# Fitting a minibinder to an inorganic diphosphatase

How does a helical protein grip a surface that is part loop and part helix? This site on the inorganic diphosphatase of Candidatus Absconditabacteria sets loop prolines and methionines beside aromatic and polar helical side chains. A binder must cover greasy surface without stranding polar groups away from water.

Everything said here about binding comes from computed structures, not measurements.

Target sequence: MNLYKDIQTWTKQNETINCIIEIPKNSMVKYEFNKDNNTIEVDRFFTTPMPIPYNYGLIPQTYNEEDKDPLDVIILSNYEINPGSLCEADVIGILHMIDSGESDDKVIAIPKKEPFYGNIKEINEIPENIKNQREFFLSYYKKLDGKSTEVTGWSDKHSAIEKINKCIDDYNK

Starting binder, 80 residues: GDDSDDDEEERRRRLEIFKQNLRAAIRLMLRMDPEAREYHKRLAHKLIEAVAEDDGMDFEAIMRWFERKFEREEEEARRR

The two are predicted to dock like this:
Amino acid sequence: MNLYKDIQTWTKQNETINCIIEIPKNSMVKYEFNKDNNTIEVDRFFTTPMPIPYNYGLIPQTYNEEDKDPLDVIILSNYEINPGSLCEADVIGILHMIDSGESDDKVIAIPKKEPFYGNIKEINEIPENIKNQREFFLSYYKKLDGKSTEVTGWSDKHSAIEKINKCIDDYNK
Amino acid sequence: GDDSDDDEEERRRRLEIFKQNLRAAIRLMLRMDPEAREYHKRLAHKLIEAVAEDDGMDFEAIMRWFERKFEREEEEARRR
């Protein structure tokens, strides 16, 4: 079984997705899923003292033409979720950013039955301080590597669904 | 409002967000072995310098705040 190739994107069409977790919240290690080997690899160690404030991963059976990788997902939860975990999550929106001059969209989703954030259904319901912390982290986490990143905005659930479905189509080309 | 007042308010807001991230960093550092803790303190010092330069903030003031906050958190952890 290959998690990226054999796991369906949608568990409920246009509402809930499967996510392969790569990086746990608070990790100092940048893990990366190798879709060719079906393994979690150590890519590098973060050069920022700021703990990554979210769990991070990829959405199976998606291909994002803009960066030639699976579509990324940020998981909103207070829990640290181990690398390689399969996590079912409700889609609530999408974050837009530029990483080294390239568009680098990240779907925002919440694990099903998450006890702190499970009532949030749309991006505008996220507390402002949580959004601000993530924007700050993303703007600076590569700063000491000499690299440029910029968060350009947040869009709603509909925009996220459109991006996911486009990336499913691109995966199946 | 006045552009000068808006800029100062935005700088203060960004400083508070940065402090929020540094407080999280301190809590994580206190769970580390001493060598890893010192390494991450050095990363924090470098990040403070970079952010202060980008946002026109007072580097020395942020450094003093960080060191005092770290000392307070260490002391509180020892009492527990």
């Amino acid at each position: 079984m290959n998690l990226y190739k054999d796991i369906q994107t949608w568990t409920k069409q246009n509402e809930t997705i499967n996510c392969i977790i790569e990086i746990p919240k608070n990790s100092m290690v940048k893990y990366e899923f190798n879709k060719d080997n079906n393994t979690i690899e150590v890519d590098r160690f973060f050069t920022t003292p700021m703990p990554i404030p979210y769990n991070y991963g990829l959405i199976p059976q998606t291909y994002n033409e803009e960066d030639k990788d699976p579509l990324d997902v940020i998981i909103l939860s207070n829990y640290e979720i181990n690398p390689g975990s399969l996590c079912e999550a409700d889609v609530i929106g999408i974050l837009h950013m530029i990483d080294s001059g390239e568009s680098d969209d990240k779907v925002i989703a919440i694990p099903k039955k998450e006890p702190f954030y499970g009532n949030i259904k749309e991006i505008n319901e996220i507390p402002e301080n949580i959004k601000n912390q993530r924007e700050f982290f993303l703007s600076y986490y590569k700063k000491l590597d000499g690299k440029s990143t910029e968060v350009t905005g947040w869009s709603d659930k509909h925009s996220a669904i459109e991006k996911i479905n486009k990336c499913i189509d691109d995966y199946n080309k | 409002g006045d552009d000068s007042d808006d800029d100062e308010e935005e700088r203060r807001r960004r400083l508070e967000i940065f402090k929020q991230n540094l407080r999280a960093a301190i809590r994580l550092m206190l769970r580390m072995d001493p060598e890893a803790r010192e390494y991450h303190k050095r990363l924090a010092h470098k990040l403070i310098e970079a952010v202060a330069e980008d946002d026109g903030m007072d580097f020395e003031a942020i450094m003093r705040w960080f060191e005092r906050k770290f000392e307070r958190e260490e002391e509180e952890a020892r009492r527990r």

Each design mutates the parent, meaning the best binder so far. Target residues are labelled as such; all others belong to the binder, whose first two helices face the site.

## 1. H40Q

Q: His40, in helix 2, rests against target Met28. How does H40Q affect binding?

A: Predicted binding is essentially unchanged, so the parent stays. Gln40 only grazes target Met28, Thr48 and Pro49, suggesting that the histidine contact contributes little.

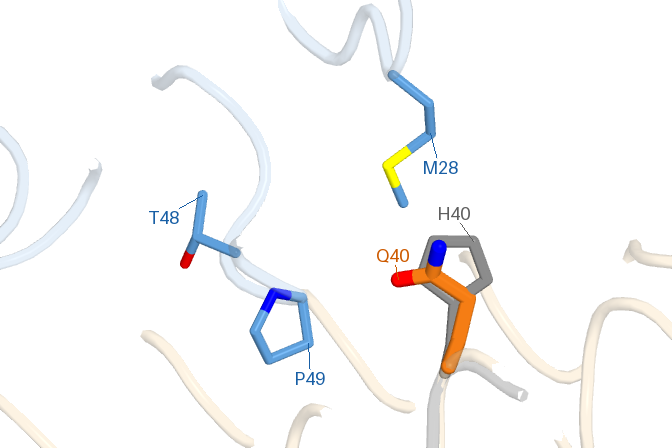
H40Q, with the old side chain in gray, the new one in orange and target Met28, Thr48 and Pro49 in blue. Throughout, dashed lines are the polar contacts of just the one model drawn; the text counts only contacts that most of the models share.

## 2. D2G

Q: Asp2, at the start of helix 1, makes no lasting target contact. Does D2G weaken the interaction?

A: No, the modelled interaction is essentially unaffected, and Asp2 stays. Glycine makes no lasting contact either, which probably explains the indifference.

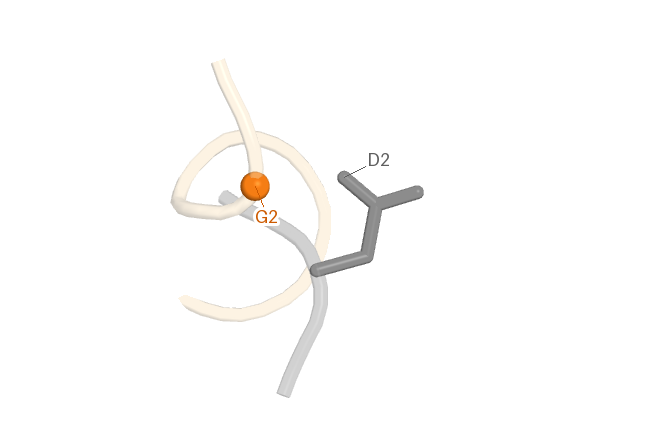
D2G, with no target residue near enough to draw.

## 3. A25G

Q: Ala25, in helix 1, sits against target Pro49. What does A25G do to binding?

A: It strengthens predicted binding, and this design becomes the parent. Gly25 only brushes target Pro49 and Pro51, but Met29 now reaches target Pro49, Leu43 meets target Thr48, and Leu47 meets target Lys143. Glycine usually costs helix stability; here, losing a methyl group may let the target loop settle closer.

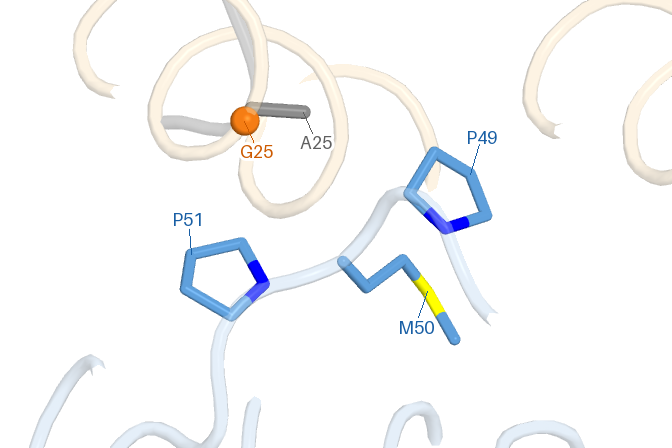
A25G beside target Pro49, Met50 and Pro51.

## 4. L47K

Q: Leu47, in helix 2, touches target Pro49, Met50, Tyr140 and Lys143. What effect does L47K have?

A: It severely impairs predicted binding and is dropped. The binder cannot be placed reliably, so there are no new contacts to interpret. Burying a charge among largely nonpolar groups is the likely cost.

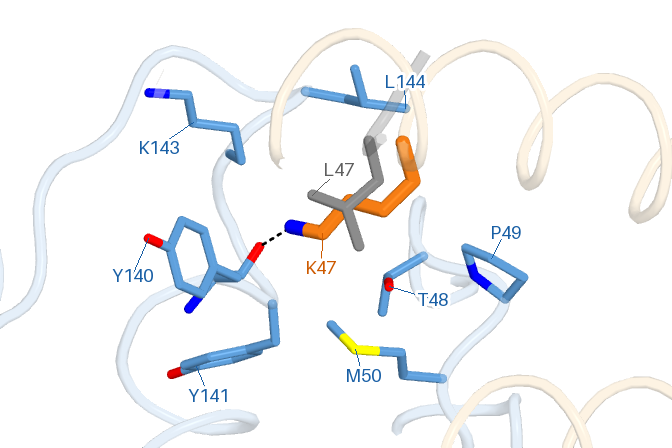
L47K with target residues including Pro49, Met50, Tyr140 and Lys143.

## 5. R14M and V51I

Q: Arg14 in helix 1 skims target Phe136 and Tyr140, while Val51 in helix 2 lies against both. Do R14M and V51I weaken the interaction?

A: No, the computed interaction is about the same, and neither is kept. Met14 meets target Tyr140, and Ile51 retains valine's partners. Leu47 trades target Tyr140 for Leu144, and Asp54 loses its hydrogen bond to that tyrosine, so gains and losses may cancel.

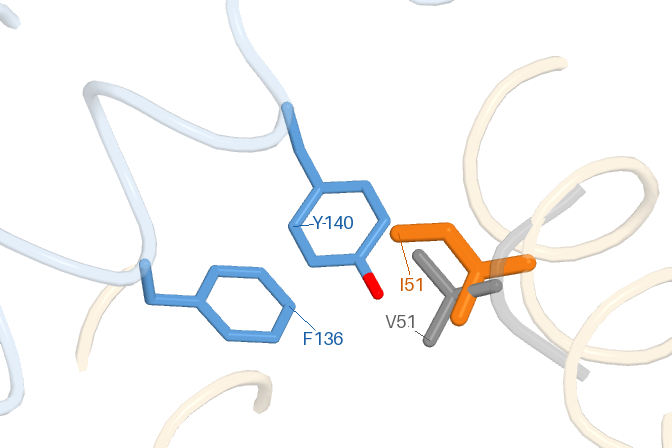
V51I beside target Phe136 and Tyr140.

## 6. N21S

Q: Asn21, in helix 1, contacts target Met50. What does N21S do to binding?

A: Nothing notable; predicted binding holds steady and the parent remains. Ser21 still touches target Met50, while Ile17 replaces Gln20 against target Gln133. One small polar residue seems to serve as well as the other.

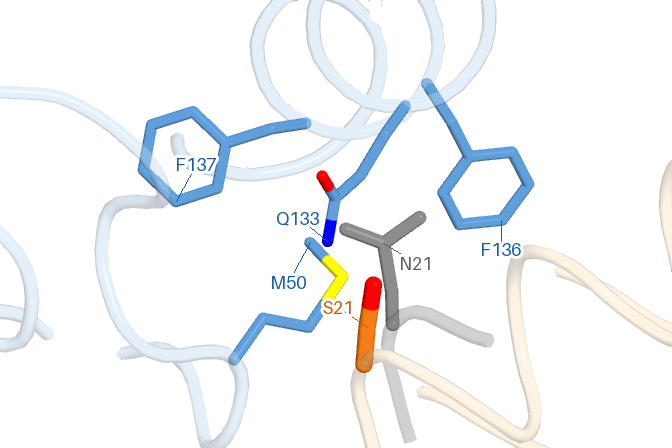
N21S with target Met50, Gln133, Phe136 and Phe137.

## 7. I17R and F18Y

Q: In helix 1, Ile17 lies against target Asn132 and Phe136, and Phe18 shares that phenylalanine. Do I17R and F18Y weaken the interaction?

A: Yes, the predicted interaction weakens sharply, and both are discarded. Arg17 keeps target Asn132 but loses target Phe136, which Tyr18 still touches. Added polarity around this ring may be costly, though the two mutations cannot be judged separately.

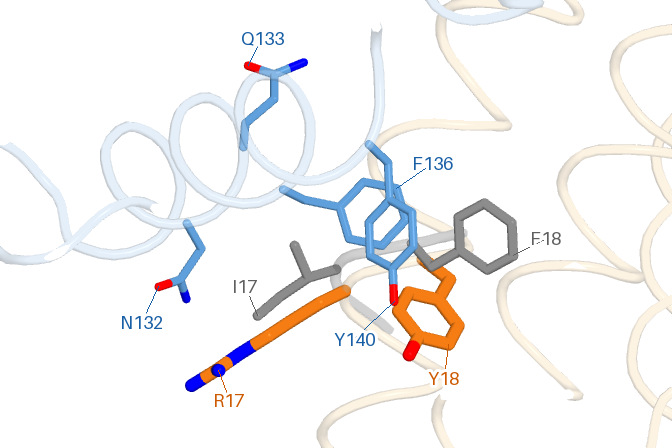
I17R and F18Y with target Asn132, Gln133, Phe136 and Tyr140.

## 8. L22F and D54K

Q: Leu22 in helix 1 grazes target Pro49. Asp54 in helix 2 hydrogen-bonds to target Tyr140 and forms a salt bridge with target Lys143. How do L22F and D54K affect binding?

A: They impair modelled binding, so the parent stands. Phe22 reaches target Pro49, Met50 and Phe136, but Lys54 merely leans on target Tyr140, with both polar links gone. Repulsion from target Lys143 could outweigh the new packing, although the bulkier Phe22 may also be responsible.

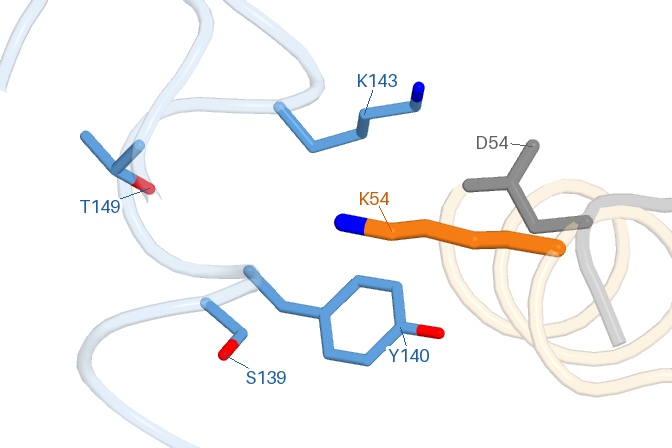
D54K near target Ser139, Tyr140, Lys143 and Thr149.

## 9. G25F

Q: Gly25 lightly touches target Pro49 and Pro51. What does G25F do to binding?

A: It greatly weakens predicted binding, and glycine stays. Phe25 contacts target Met28, Pro49 and Pro51, yet Met29 loses target Pro49 and Leu43 loses target Thr47. The ring probably props the surfaces apart: a residue can gain contacts at its neighbours' expense.

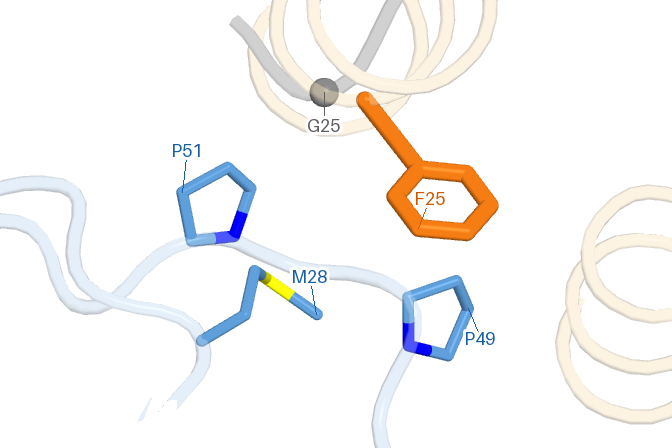
G25F against target Met28, Pro49 and Pro51.

## 10. Q20E and G25A

Q: Gln20, in helix 1, rests on target Gln133, and Gly25 skims target Pro49 and Pro51. What effect do Q20E and G25A have?

A: They impair computed binding and are not kept. Glu20 has no stable partner. Ala25 regains target Pro49, while the contacts that Met29, Leu43 and Leu47 acquired in design 3 disappear. That earlier comparison implicates the methyl group, leaving glutamate's share uncertain.

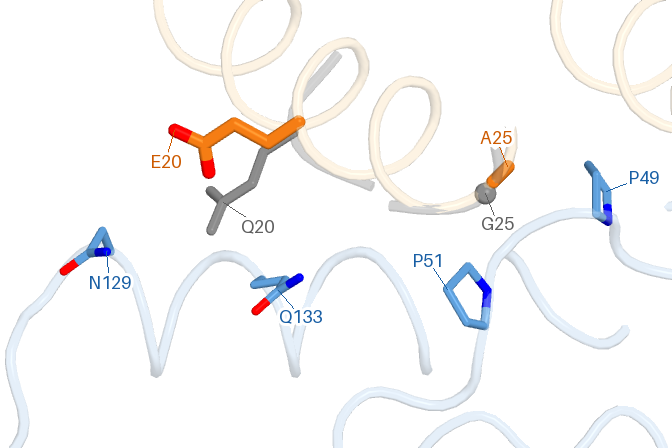
Q20E and G25A with target Pro49, Pro51, Asn129 and Gln133.

## 11. L43Q

Q: Leu43, in helix 2, touches target Thr47, Thr48, Pro49 and Leu144. Does L43Q weaken the interaction?

A: No, the predicted interaction hardly changes, and the parent stays. Gln43 keeps target Leu144 and hydrogen-bonds to the backbone of target Thr47, which may compensate for the lost packing.

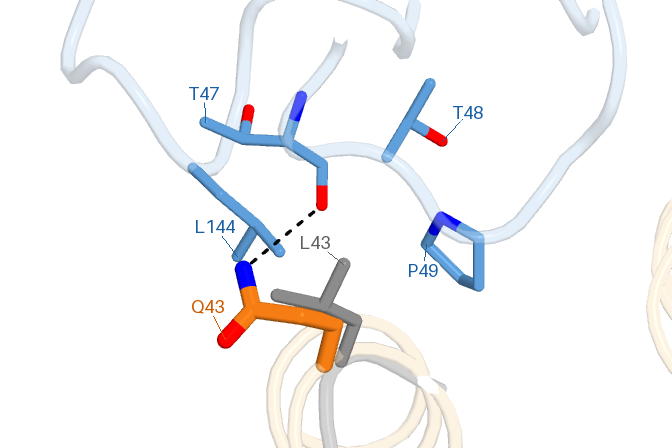
L43Q beside target Thr47, Thr48, Pro49 and Leu144.

## 12. L47F

Q: Leu47 spans target Pro49, Met50, Tyr140 and Lys143. What does L47F do to binding?

A: Modelled binding holds steady, so leucine remains. Phe47 contacts target Thr48, Pro49, Met50, Tyr140 and Leu144, while Leu43 and Lys46 lose target Leu144. Unlike lysine, the ring preserves hydrophobic character, but it seems mainly to redistribute the packing.

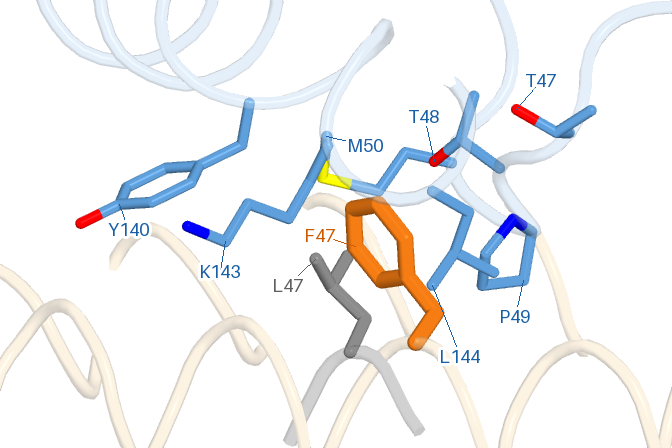
L47F among target residues including Pro49, Met50, Tyr140 and Leu144.

## 13. N21L and H40Y

Q: Asn21 touches target Met50, and His40 touches target Met28. How do N21L and H40Y affect binding?

A: They enhance predicted binding, and both pass into the new parent. Leu21 nestles among target Met50, Pro53, Gln133, Phe136 and Phe137, while Tyr40 simply retains target Met28. Nearby, Leu22 settles onto target Pro49. Leucine filling a hydrophobic hollow between loop and helix is the likelier explanation, but neither mutation is tested alone.

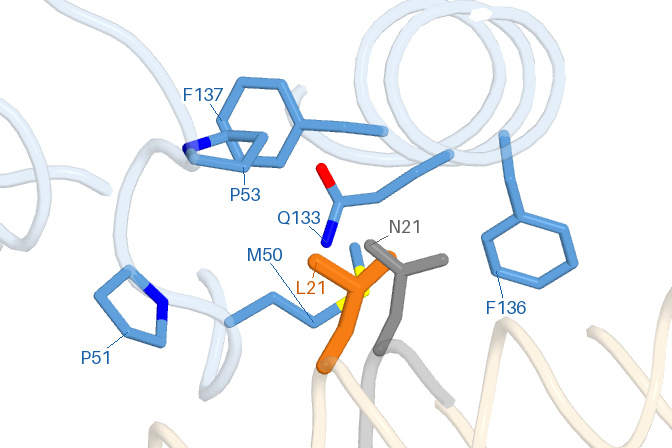
N21L with target Met50, Pro51, Pro53, Gln133, Phe136 and Phe137.

## 14. R14K

Q: In this parent, Arg14 lies against target Phe136. Does R14K weaken the interaction?

A: No, the computed interaction is essentially unaffected, and arginine stays. Lys14 makes the same contact, probably because either side chain can lay its carbon stem against the ring.

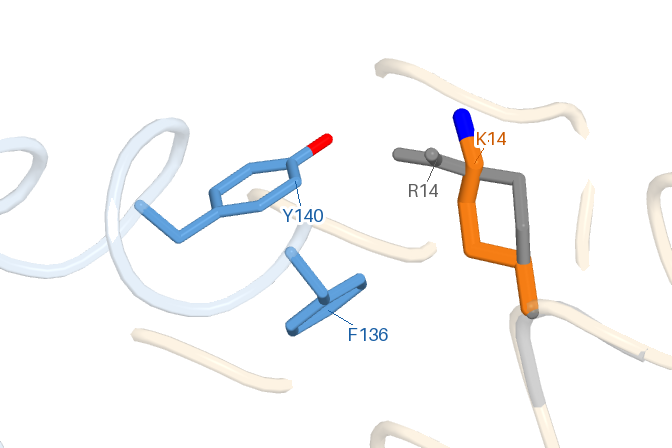
R14K near target Phe136 and Tyr140.

## 15. L22R and L47W

Q: Leu22 rests on target Pro49, and Leu47 on target Pro49, Met50, Tyr140 and Lys143. What do L22R and L47W do to binding?

A: They weaken predicted binding drastically and are dropped. Arg22 hydrogen-bonds to the backbone of target Pro49, and Trp47 packs broadly and bonds to the backbone of target Tyr140. However, Leu21 loses target Phe137, Leu28 loses target Met28, and Met29 loses target Pro49. Excess bulk or a partly buried charge may be to blame, but the contacts alone do not explain so large a decline.

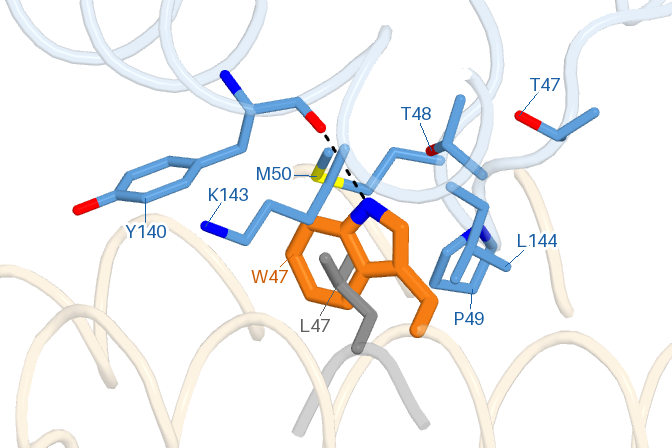
L47W among target residues including Pro49, Met50, Tyr140 and Leu144.

## 16. E75A

Q: Glu75, in helix 3, has no persistent target contact. What effect does E75A have?

A: It leaves expected binding about the same and is not carried forward. Ala75 also finds no partner, consistent with a position outside the interface.

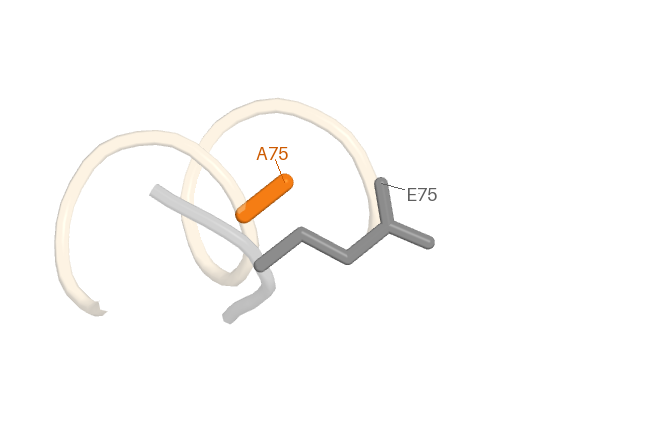
E75A, with no target residue close enough to appear.

## 17. R13Q and Q20H

Q: In helix 1, Arg13 just brushes target Asn132, and Gln20 now only grazes target Gln133. Do R13Q and Q20H weaken the interaction?

A: No, the modelled interaction barely shifts, and the parent stands. Gln13 makes no lasting contact, while His20 rests against target Gln133 and hydrogen-bonds to it. Such a bond may gain little because it replaces bonds to water.

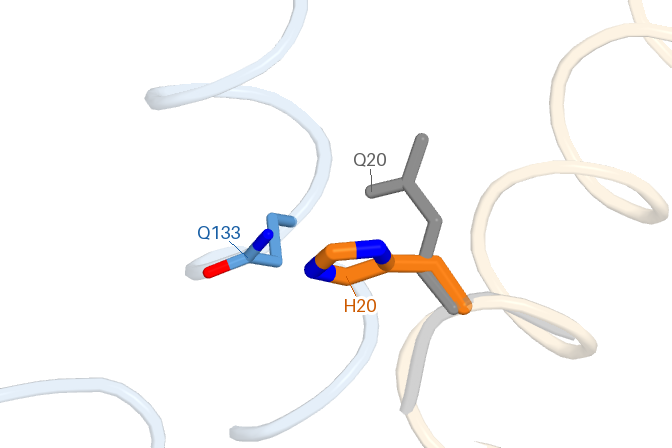
Q20H beside target Gln133.

## 18. L28Q

Q: Leu28, in helix 1, covers target Met28 and Pro51. What does L28Q do to binding?

A: Nothing notable is predicted, and leucine stays. Gln28 keeps both contacts, suggesting that reach matters more here than strict hydrophobicity.

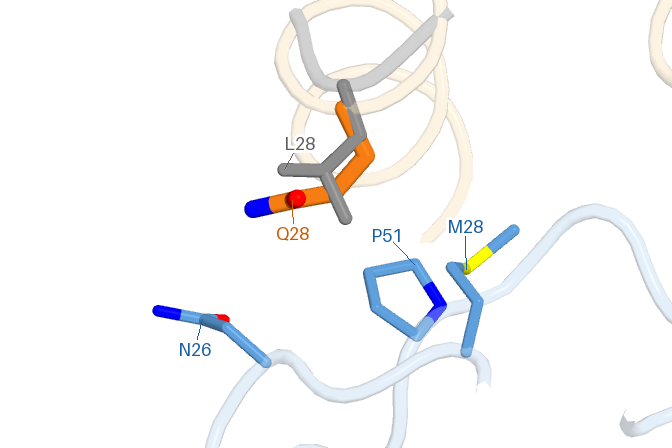
L28Q with target Asn26, Met28 and Pro51.

## What this target wants

The best binder is design 13, carrying A25G, N21L and H40Y. It is predicted to bind better than the start, and its interface is modelled with confidence.

Final sequence: GDDSDDDEEERRRRLEIFKQLLRAGIRLMLRMDPEAREYYKRLAHKLIEAVAEDDGMDFEAIMRWFERKFEREEEEARRR

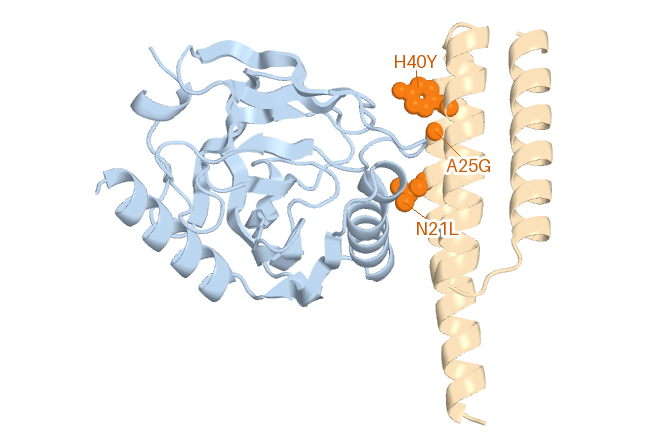
The final complex, with the target in pale blue, the binder in pale orange and side chains that differ from the start as orange spheres.

The predictions favor a hydrophobic face joining the target's Pro49–Pro51 loop to its helical Phe136 and Tyr140. On helix 1, that means nonpolar Ile17 and Phe18 against target Phe136, with Leu21 between loop and helix, although leucine's benefit is seen only alongside Tyr40. Position 25 needs to leave room: glycine is preferred to alanine, and strongly preferred to phenylalanine.

On helix 2, the predictions favor leucine or phenylalanine at 47, accept valine or isoleucine at 51, and support keeping Asp54 beside target Tyr140 and Lys143. Positions 28, 40 and 43 are more forgiving, each tolerating glutamine.

Avoid bulk at 25 and lysine at 47, along with the pairs I17R with F18Y, L22F with D54K, and L22R with L47W. Judge each mutation by the whole interface, since new contacts at one position can accompany weaker predicted binding overall.